# Two Helices on a Patch of Oil and Arginine: A Minibinder for a Post-SET Domain Protein

The surface covered here mixes oily residues with charged ones, arginines above all. It belongs to a post-SET domain-containing protein from Actinomycetota, and it is built from target helices, nearby strands and a loop. The binder is a 92-residue minibinder that meets it mostly through its first two helices. Structures and outcomes alike are computed: nothing here has been tested at the bench, and every effect described is a model's prediction.

Each step starts from the best design so far, called the parent sequence. The swaps are named before their outcome, so there is room to guess.

Target sequence: MNAELVRIATTEAIFRNVNERIAESAQRFDADEAEFVCECGDRSCTHRLETPLDDYERVRAKPTRFLLAPGHEDGAIEKVVEQRGRFQVVEKFERTVVATVRSLNPRKPKPA

Starting binder sequence: GSSSSSRSEAYLRRLAADIFEYAEELKDPEELEPLLSVLFGLVHGEGVAEVVISLSPEKREVVLRIIDRLIESADPEMARKARRIRRAIERQ

Backbone model:
């Protein structure tokens, strides 16, 4: 197991958990969109991404999809699958990263 | 459409408190660095101590525990930031 890749994926999963709180808070305040955080692997990232809640929920429907600032993707672990100007959606493909973000998914589906 | 209510002082204080509550669930101090980065992005860095001071006493104690963990276990730069916040809180 590559410990560096696990650390990167864990950072991204933590940002994802922050965005879950942001979405909950935006709903509590009856907002249609929120400023989410970039879910990249840089622990010091401070980028904010204005994103409609409907778009955010679509990203969260897949445990391997993440919301990133444009240009923040790491081509060794993920590919860009959508670009929306202010944000992009990536999909993880690296096996260690995929396994890690799936295991840390706050919306864990039941096993089939 | 966009709403200024997602940027209100009440919204930001509640969000910061919720982020710190999540931070208490984390066991590894290195996992706390991204959370501080989020808070610095939310409140312009200098304002983090003011947000912490404005929390209810219960929430503030949670935050102080997290700050103390960062001082002891985070990388040197995050530890310095955590110490600055700690000192600002103590001046109250």
């Amino acid at each position: 197991m590559n410990a560096e890749l696990v650390r990167i994926a864990t950072t991204e999963a933590i940002f994802r958990n922050v965005n879950e709180r942001i979405a909950e808070s935006a709903q509590r305040f009856d907002a249609d969109e929120a400023e989410f955080v970039c879910e990249c692997g840089d622990r010091s990232c401070t980028h904010r991404l204005e994103t409609p809640l409907d778009d955010y929920e679509r990203v969260r429907a897949k445990p391997t999809r993440f919301l990133l600032a444009p240009g923040h993707e790491d081509g060794a672990i993920e590919k860009v699958v959508e670009q929306r100007g202010r944000f992009q959606v990536v999909e993880k493909f690296e096996r260690t990263v995929v396994a890690t973000v799936r295991s840390l998914n706050p919306r864990k589906p039941k096993p089939a | 459409g966009s709403s200024s209510s997602s940027r209100s002082e009440a919204y930001l204080r509640r969000l910061a408190a919720d982020i710190f509550e999540y931070a208490e669930e984390l066991k590894d101090p290195e996992e706390l660095e991204p959370l501080l980065s989020v808070l610095f992005g939310l409140v312009h860095g200098e304002g983090v101590a003011e947000v912490v001071i404005s929390l209810s006493p219960e929430k503030r104690e949670v935050v102080l525990r997290i700050i103390d963990r960062l001082i002891e276990s985070a990388d040197p730069e995050m530890a310095r930031k955590a110490r600055r916040i700690r000192r600002a809180i103590e001046r109250q």

In the starting model, the binder's helix 2 sets P34, L35 and V38 against the target's I14, F15, V18 and V37. Its E30 and E33 pair with the target's R43, and L42 lies against the target's R48. On helix 1, the binder's Y11, L15 and Y22 meet the target's N17, R21, I22, S25 and F29, while R14 sits near the target's R28, positive beside positive. In the loop before helix 1, the binder's R7 forms a salt bridge with the target's E35.

## Helix 2 and the target's R43 loop

Step 1 was P34V + L42E, both on helix 2. P34 had rested against the target's I14, F15 and R43, and L42 against the target's R48. The pair was predicted to be severely damaging, so the parent sequence stayed as it was. The model gave no reliable arrangement for the variant, so its contacts can't be read. Placing a negative charge near R48 evidently wasn't enough to rescue the pair.

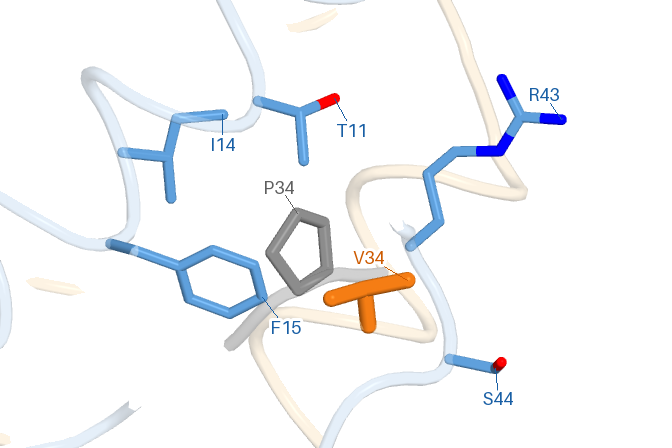
Close-up of P34V, with the old side chain in gray, the new one in orange and the target's T11, I14, F15, R43 and S44 in blue. The close-ups each come from a single predicted structure, whose polar contacts are dashed; the text follows the consensus of the predictions, so the two can differ.

Step 2 was E30Q + G41E, also on helix 2. E30 had held a salt bridge with the target's R43, and G41 had only grazed the target's R48. The modelled interaction was essentially unchanged, and the swaps were not carried forward. Q30 kept only a faint contact with R43, while E41 settled against the target's T46. The lost charge pair and the new contact may roughly cancel.

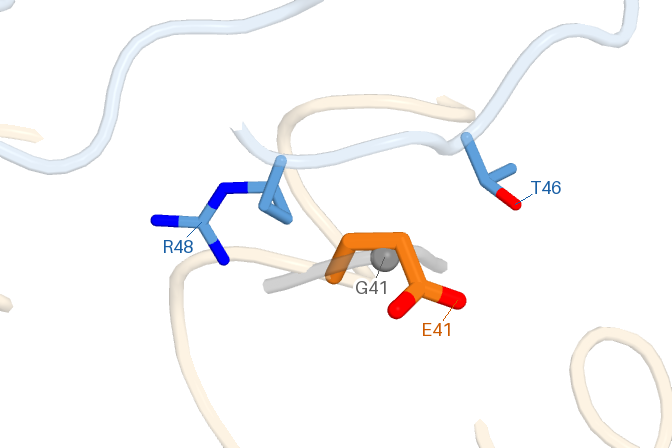
Close-up of G41E, with the target's T46 and R48.

Step 3 moved to the other end of the interface with S6W + L15F. S6, in the loop before helix 1, had no lasting contact; L15, on helix 1, had covered the target's R21 and I22. The variant ranked level with the parent sequence, which was kept. W6 spread over the target's S25, A26, F29, A31 and A34. However, F15 held on to I22 alone, and the binder's Y11 lost F29. Those losses may have offset the tryptophan's large new contact.

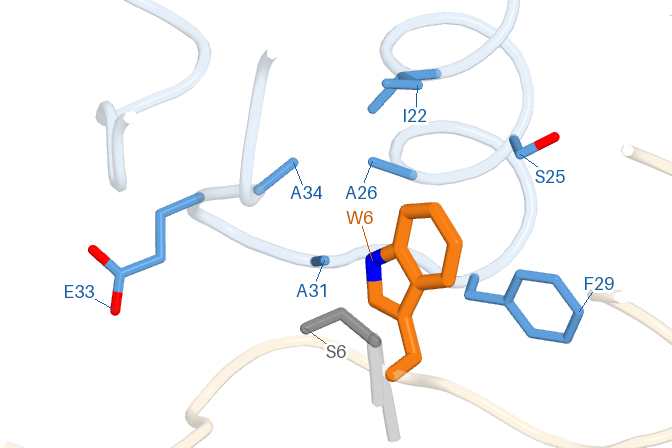
Close-up of S6W, with the target's I22, S25, A26, F29, A31, E33 and A34.

Step 4 returned to helix 2 with E33G + L35Y. E33 had formed a salt bridge with the target's R43, and L35 had leaned on the target's I14. The variant ranked far lower, and the parent sequence stood. No dependable model of the new contacts emerged. Glycine has no charge to offer R43, which may be part of the cost, but the two swaps can't be separated.

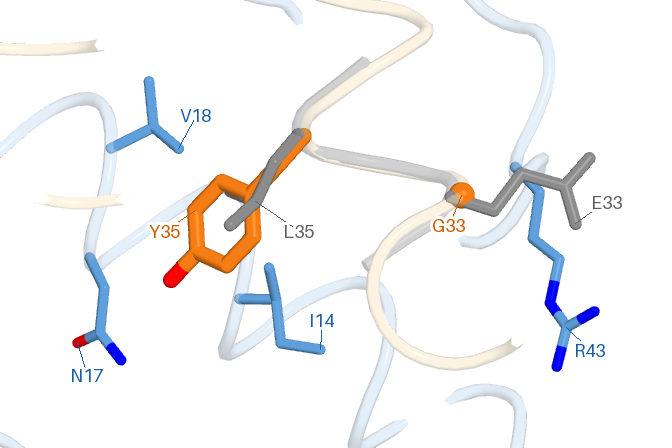
Close-up of L35Y and E33G, with the target's I14, N17, V18 and R43.

Step 5 was E31A + E33R. E31 had touched the target's T10 and I14, and E33 again was the partner of the target's R43. Together they were predicted to impair binding, though less drastically than the previous pair, and they were dropped. A31 only brushed I14, R33 faced R43 with a like charge, and the binder's P34 lost I14. Repulsion between the two arginines is a likely contributor.

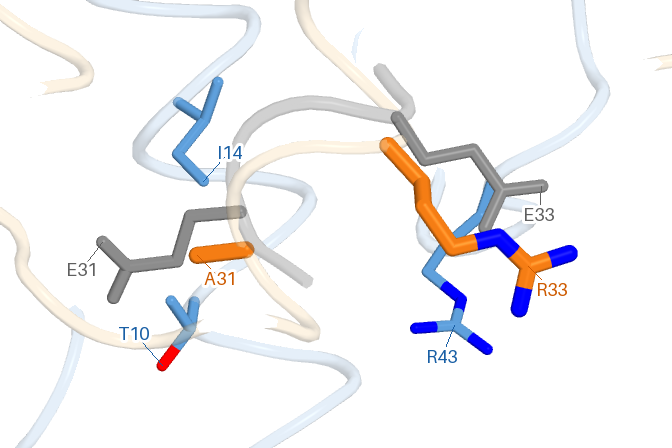
Close-up of E31A and E33R, with the target's T10, I14 and R43.

## From the I14–F15 patch to R21

Step 6 was D18K + P34I. On helix 1, D18 had barely met the target's R21 and R28; on helix 2, P34 had covered the target's I14, F15 and R43. This pair was predicted to improve binding, and both swaps entered the parent sequence. K18 rested on R21, and I34 kept its old contacts while adding the target's T11. Elsewhere, the binder's R14 gained F29, I19 gained R21 and L42 gained V37, though Y22 lost its hydrogen bond to N17. Isoleucine's oily side chain plausibly suits the patch, but the pair shares the credit.

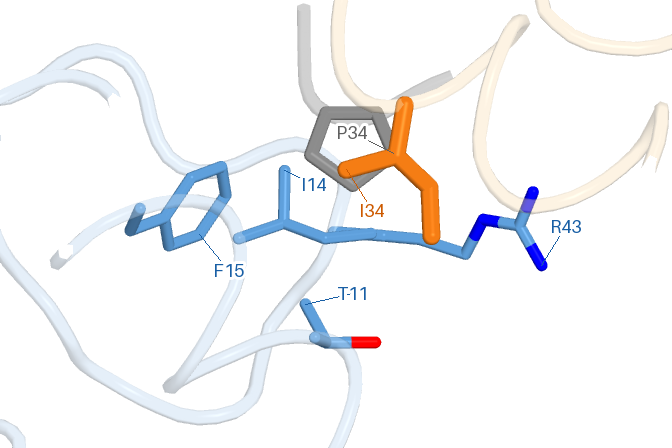
Close-up of P34I, with the target's T11, I14, F15 and R43.

Step 7 was S8A + L15R + K18R + I19S. S8 had no lasting contact, L15 covered the target's R21 and I22, and K18 and I19 both lay against R21. The set was predicted to bind much more weakly, and the parent sequence was retained. Its pose was too uncertain to read. Putting a charged arginine where leucine had met oily I22 may have hurt.

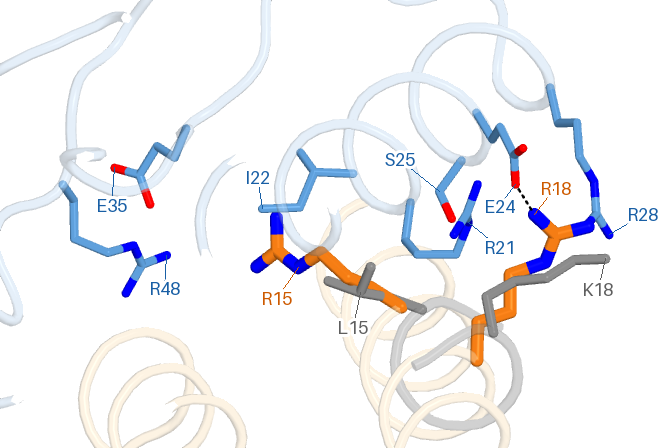
Close-up of L15R and K18R, with the target's R21, I22, E24, S25, R28, E35 and R48.

Step 8 was A10S + R14I + K18Y + Y22W, all on helix 1. A10 had grazed the target's F29, R14 had lain on R28 and F29 despite the like charge, K18 had met R21, and Y22 had met N17 and R21. The modelled interaction became far weaker, and nothing was carried forward. The whole binder shifted. Its I14 now met the target's R21, I22 and S25; Y18 met the target's I14, N17, V18 and R21, with a hydrogen bond to the backbone of I14; W22 met I14 and N17; S10 met nothing steadily. The binder's Y11 lost S25 and F29, which may matter, but the contacts don't fully explain so large a drop.

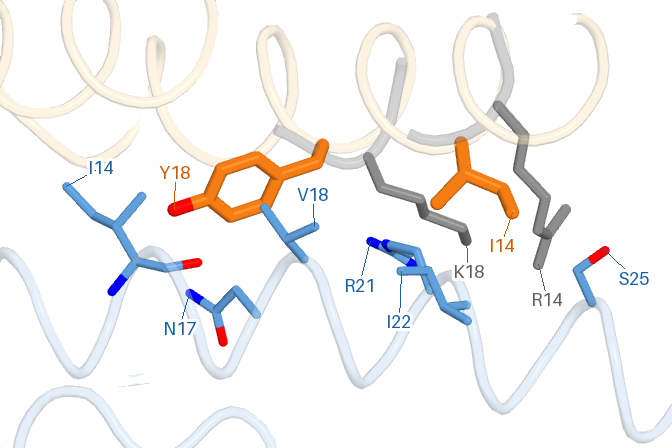
Close-up of K18Y and R14I, with the old binder laid onto the new pose and the target's I14, N17, V18, R21, I22 and S25.

## Helix 1 beside R28, S25 and R21

Step 9 was a single swap, R14K. R14 had packed against the target's R28 and F29 while sharing R28's positive charge. The change ranked lower, and the parent sequence kept its arginine. K14 still sat near R28 but lost the steady packing, even as the backbone of the binder's K18 gained a hydrogen bond to R21. Lysine probably kept the repulsion and gave up the compensating contact.

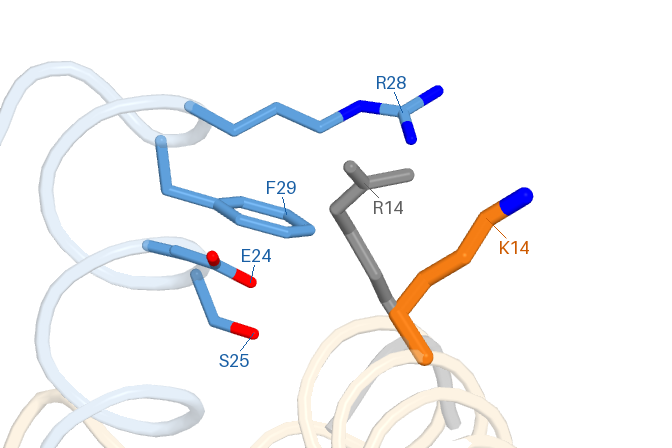
Close-up of R14K, with the target's E24, S25, R28 and F29.

Step 10 was R7I + R14D + L15S + I19A. By now R7 had no steady contact; R14 lay on the target's R28 and F29, L15 on R21 and I22, and I19 on R21. The group was predicted to be damaging and was set aside. D14 actually formed a salt bridge with R28 and a hydrogen bond to S25, and S15 also hydrogen-bonded to S25. But S15 lost R21, while A19 and I7 made only faint contacts, with R21 and F29. Trimming the oily side chains at 15 and 19 may have outweighed the polar gains.

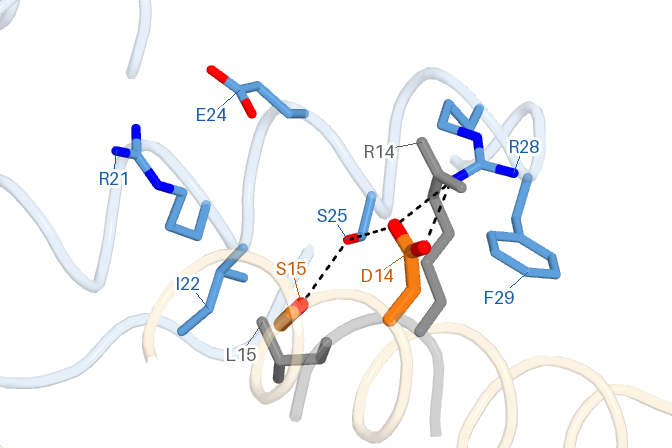
Close-up of R14D and L15S, with the target's R21, I22, E24, S25, R28 and F29.

Step 11 was Y11F + K18D + Y22F + L35G. Y11 had covered the target's S25 and F29, K18 R21, Y22 N17 and R21, and L35 I14. The group was predicted to impair binding severely, leaving the parent sequence unchanged. The variant's contacts couldn't be modelled reliably. Glycine at 35 removes an oily side chain from I14, one plausible loss among four.

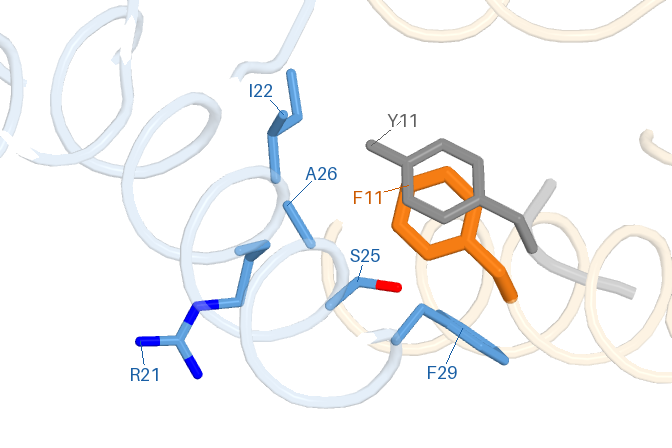
Close-up of Y11F, with the target's R21, I22, S25, A26 and F29.

Step 12 was Y11I + E25Q + L35D + K81L. Y11 and L35 had the contacts just described, E25 held a salt bridge with the target's R21, and K81, on helix 5, touched nothing steadily. This set too ranked far below the parent sequence, which stayed in place. Again no trustworthy pose appeared. L35D would set a charge against oily I14, a likely mismatch.

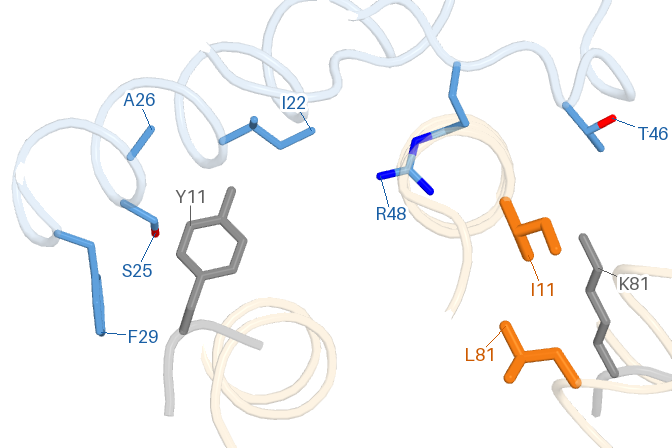
Close-up of Y11I and K81L, with the variant laid onto the earlier design's pose and the target's I22, S25, A26, F29, T46 and R48.

Step 13 was A17E + K18D + E21D + Y22F. A17 and E21 had no steady contact, while K18 met the target's R21 and Y22 met N17 and R21. The modelled interaction weakened greatly, and the swaps were discarded. E17 and D21 still touched nothing steadily, D18 met R21 but sat near the like-charged E24, and F22 kept only N17. The binder's R14 also lost F29, and L42 lost V37. Repulsion between D18 and E24 may be part of the reason.

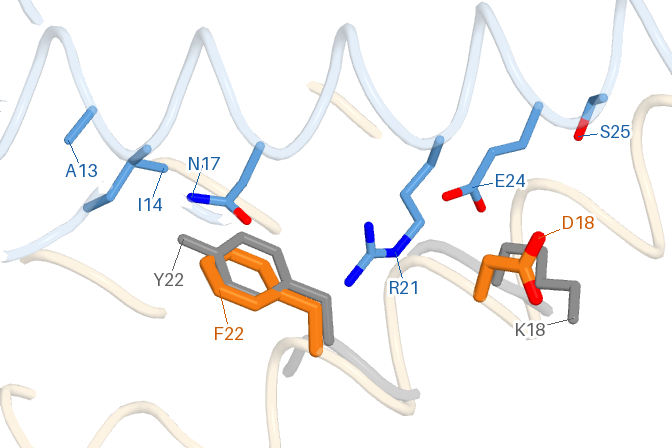
Close-up of K18D and Y22F, with the target's A13, I14, N17, R21, E24 and S25.

Step 14 was R7Y + K18Y. R7 had no lasting contact, and K18 lay on the target's R21. The pair was predicted to bind far more weakly, so the parent sequence held. Y7 reached the target's A34, Y18 stayed on R21, and the binder's Y22 regained its hydrogen bond to N17. Against that, I19 lost R21 and L42 lost R48. These modest changes don't account for the size of the drop.

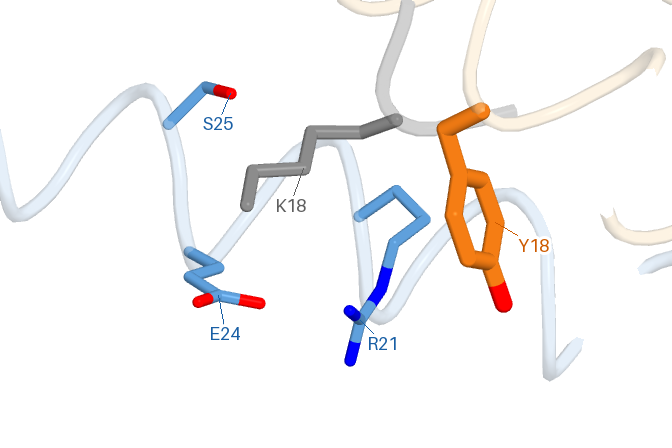
Close-up of K18Y, with the target's R21, E24 and S25.

Step 15 was R14Q + K18N + F20M + G41V. R14 packed on the target's R28 and F29, K18 on R21, F20 on nothing steady, and G41 barely reached R48. The combination was predicted to be advantageous, and all four swaps joined the parent sequence. Q14 hydrogen-bonded to S25 and still covered R28 and F29. N18 hydrogen-bonded to R21, E24 and S25, V41 met T46, and M20 stayed out of contact. The binder's E21 also gained a salt bridge with R21, though L35 lost I14. Glutamine removes the like charge near R28, a plausible help, but the credit can't be divided.

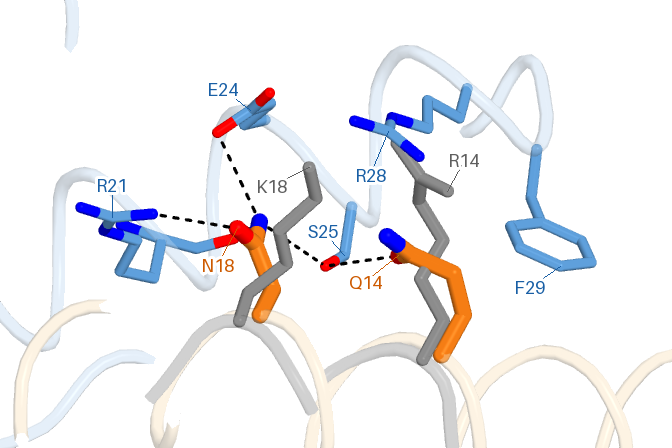
Close-up of K18N and R14Q, with the target's R21, E24, S25, R28 and F29.

## Y22, S37 and I34 against helix and loop

Step 16 was Y22W + E30I. Y22 now touched the target's I14 and N17, and E30 kept its salt bridge with R43. The outcome was a much lower ranking, and the parent sequence remained. W22 met N17, V18 and R21, while I30 packed on R43 without a charge to pair with it. The binder's N18 also lost two of its hydrogen bonds to R21. Losing the E30–R43 attraction is one likely cost.

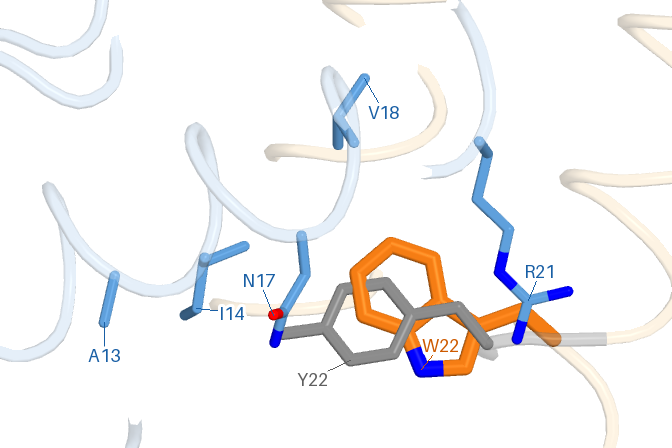
Close-up of Y22W, with the target's A13, I14, N17, V18 and R21.

Step 17 was S37R alone, on helix 2, where S37 had no lasting contact. It was predicted to bind more tightly and became part of the parent sequence. R37 packed on the target's S44, probably because its longer side chain can reach. The binder's Y22 also gained V18 and R21, while I19 exchanged R21 for V18.

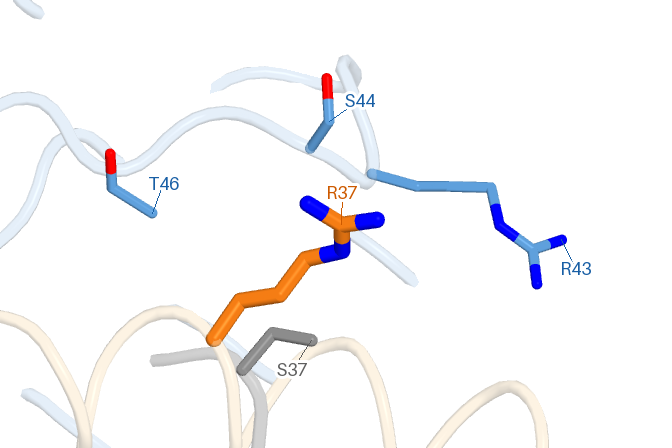
Close-up of S37R, with the target's R43, S44 and T46.

Step 18 was I34F alone. I34 covered the target's T11, I14, F15 and R43. The modelled interaction got weaker, so isoleucine stayed. F34 touched the same four residues, so its own contacts don't explain the result. The binder's Y22 lost V18 and R21, however, perhaps because the bulkier ring disturbed the fit.

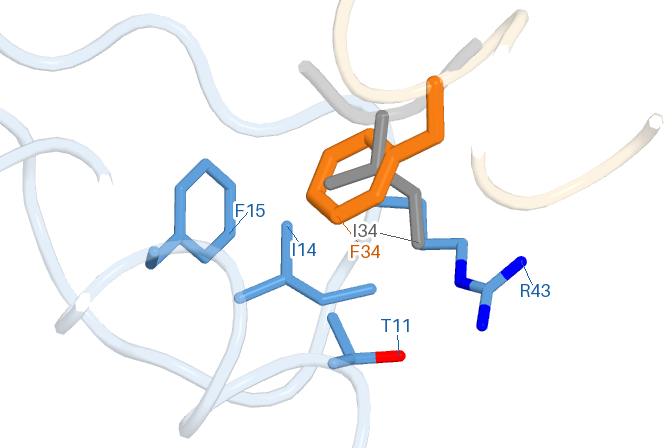
Close-up of I34F, with the target's T11, I14, F15 and R43.

The overall best is therefore the design from step 17, predicted to bind far more tightly than the start. It carries R14Q, D18N, F20M, P34I, S37R and G41V.

Best binder sequence: GSSSSSRSEAYLRQLAANIMEYAEELKDPEELEILLRVLFVLVHGEGVAEVVISLSPEKREVVLRIIDRLIESADPEMARKARRIRRAIERQ

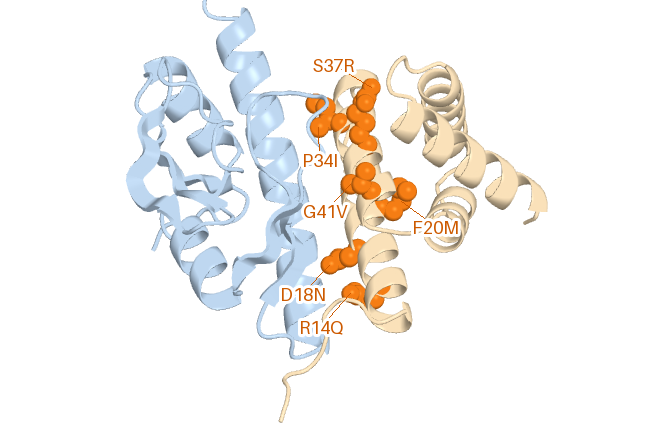
The whole final complex, with the target in pale blue, the binder in pale orange and the side chains that differ from the start as orange spheres.

## What this target wants from a binder

The predictions favor an oily core on helix 2. Position 34 suits isoleucine, and phenylalanine was worse when tried alone. L35 and L42 are best left as leucine, since every group that replaced either ranked far lower, though none isolates them.

Near the target's R43, they favor acids at 30 and 33. Glutamine at 30 was tolerated alongside another swap, but the groups with E30I, E33G or E33R all lost ground. An arginine at 37, reaching S44, is the clearest single gain. Valine at 41, near T46 and R48, came with a gain but shares its credit.

On helix 1, position 14 seems to want a neutral polar side chain that can hydrogen-bond to S25 beside R28. Lysine there was worse on its own, and aspartate's salt bridge did not save its group. Asparagine at 18 is favored for its hydrogen bonds, again as part of a group. Y11 and Y22 look worth keeping, because all their replacements, even close aromatic ones, arrived in groups that did far worse.

What to avoid, then, is positive charge facing R43, charge set against the oily patch, and trust in any one new contact: several variants gained contacts and still ranked lower.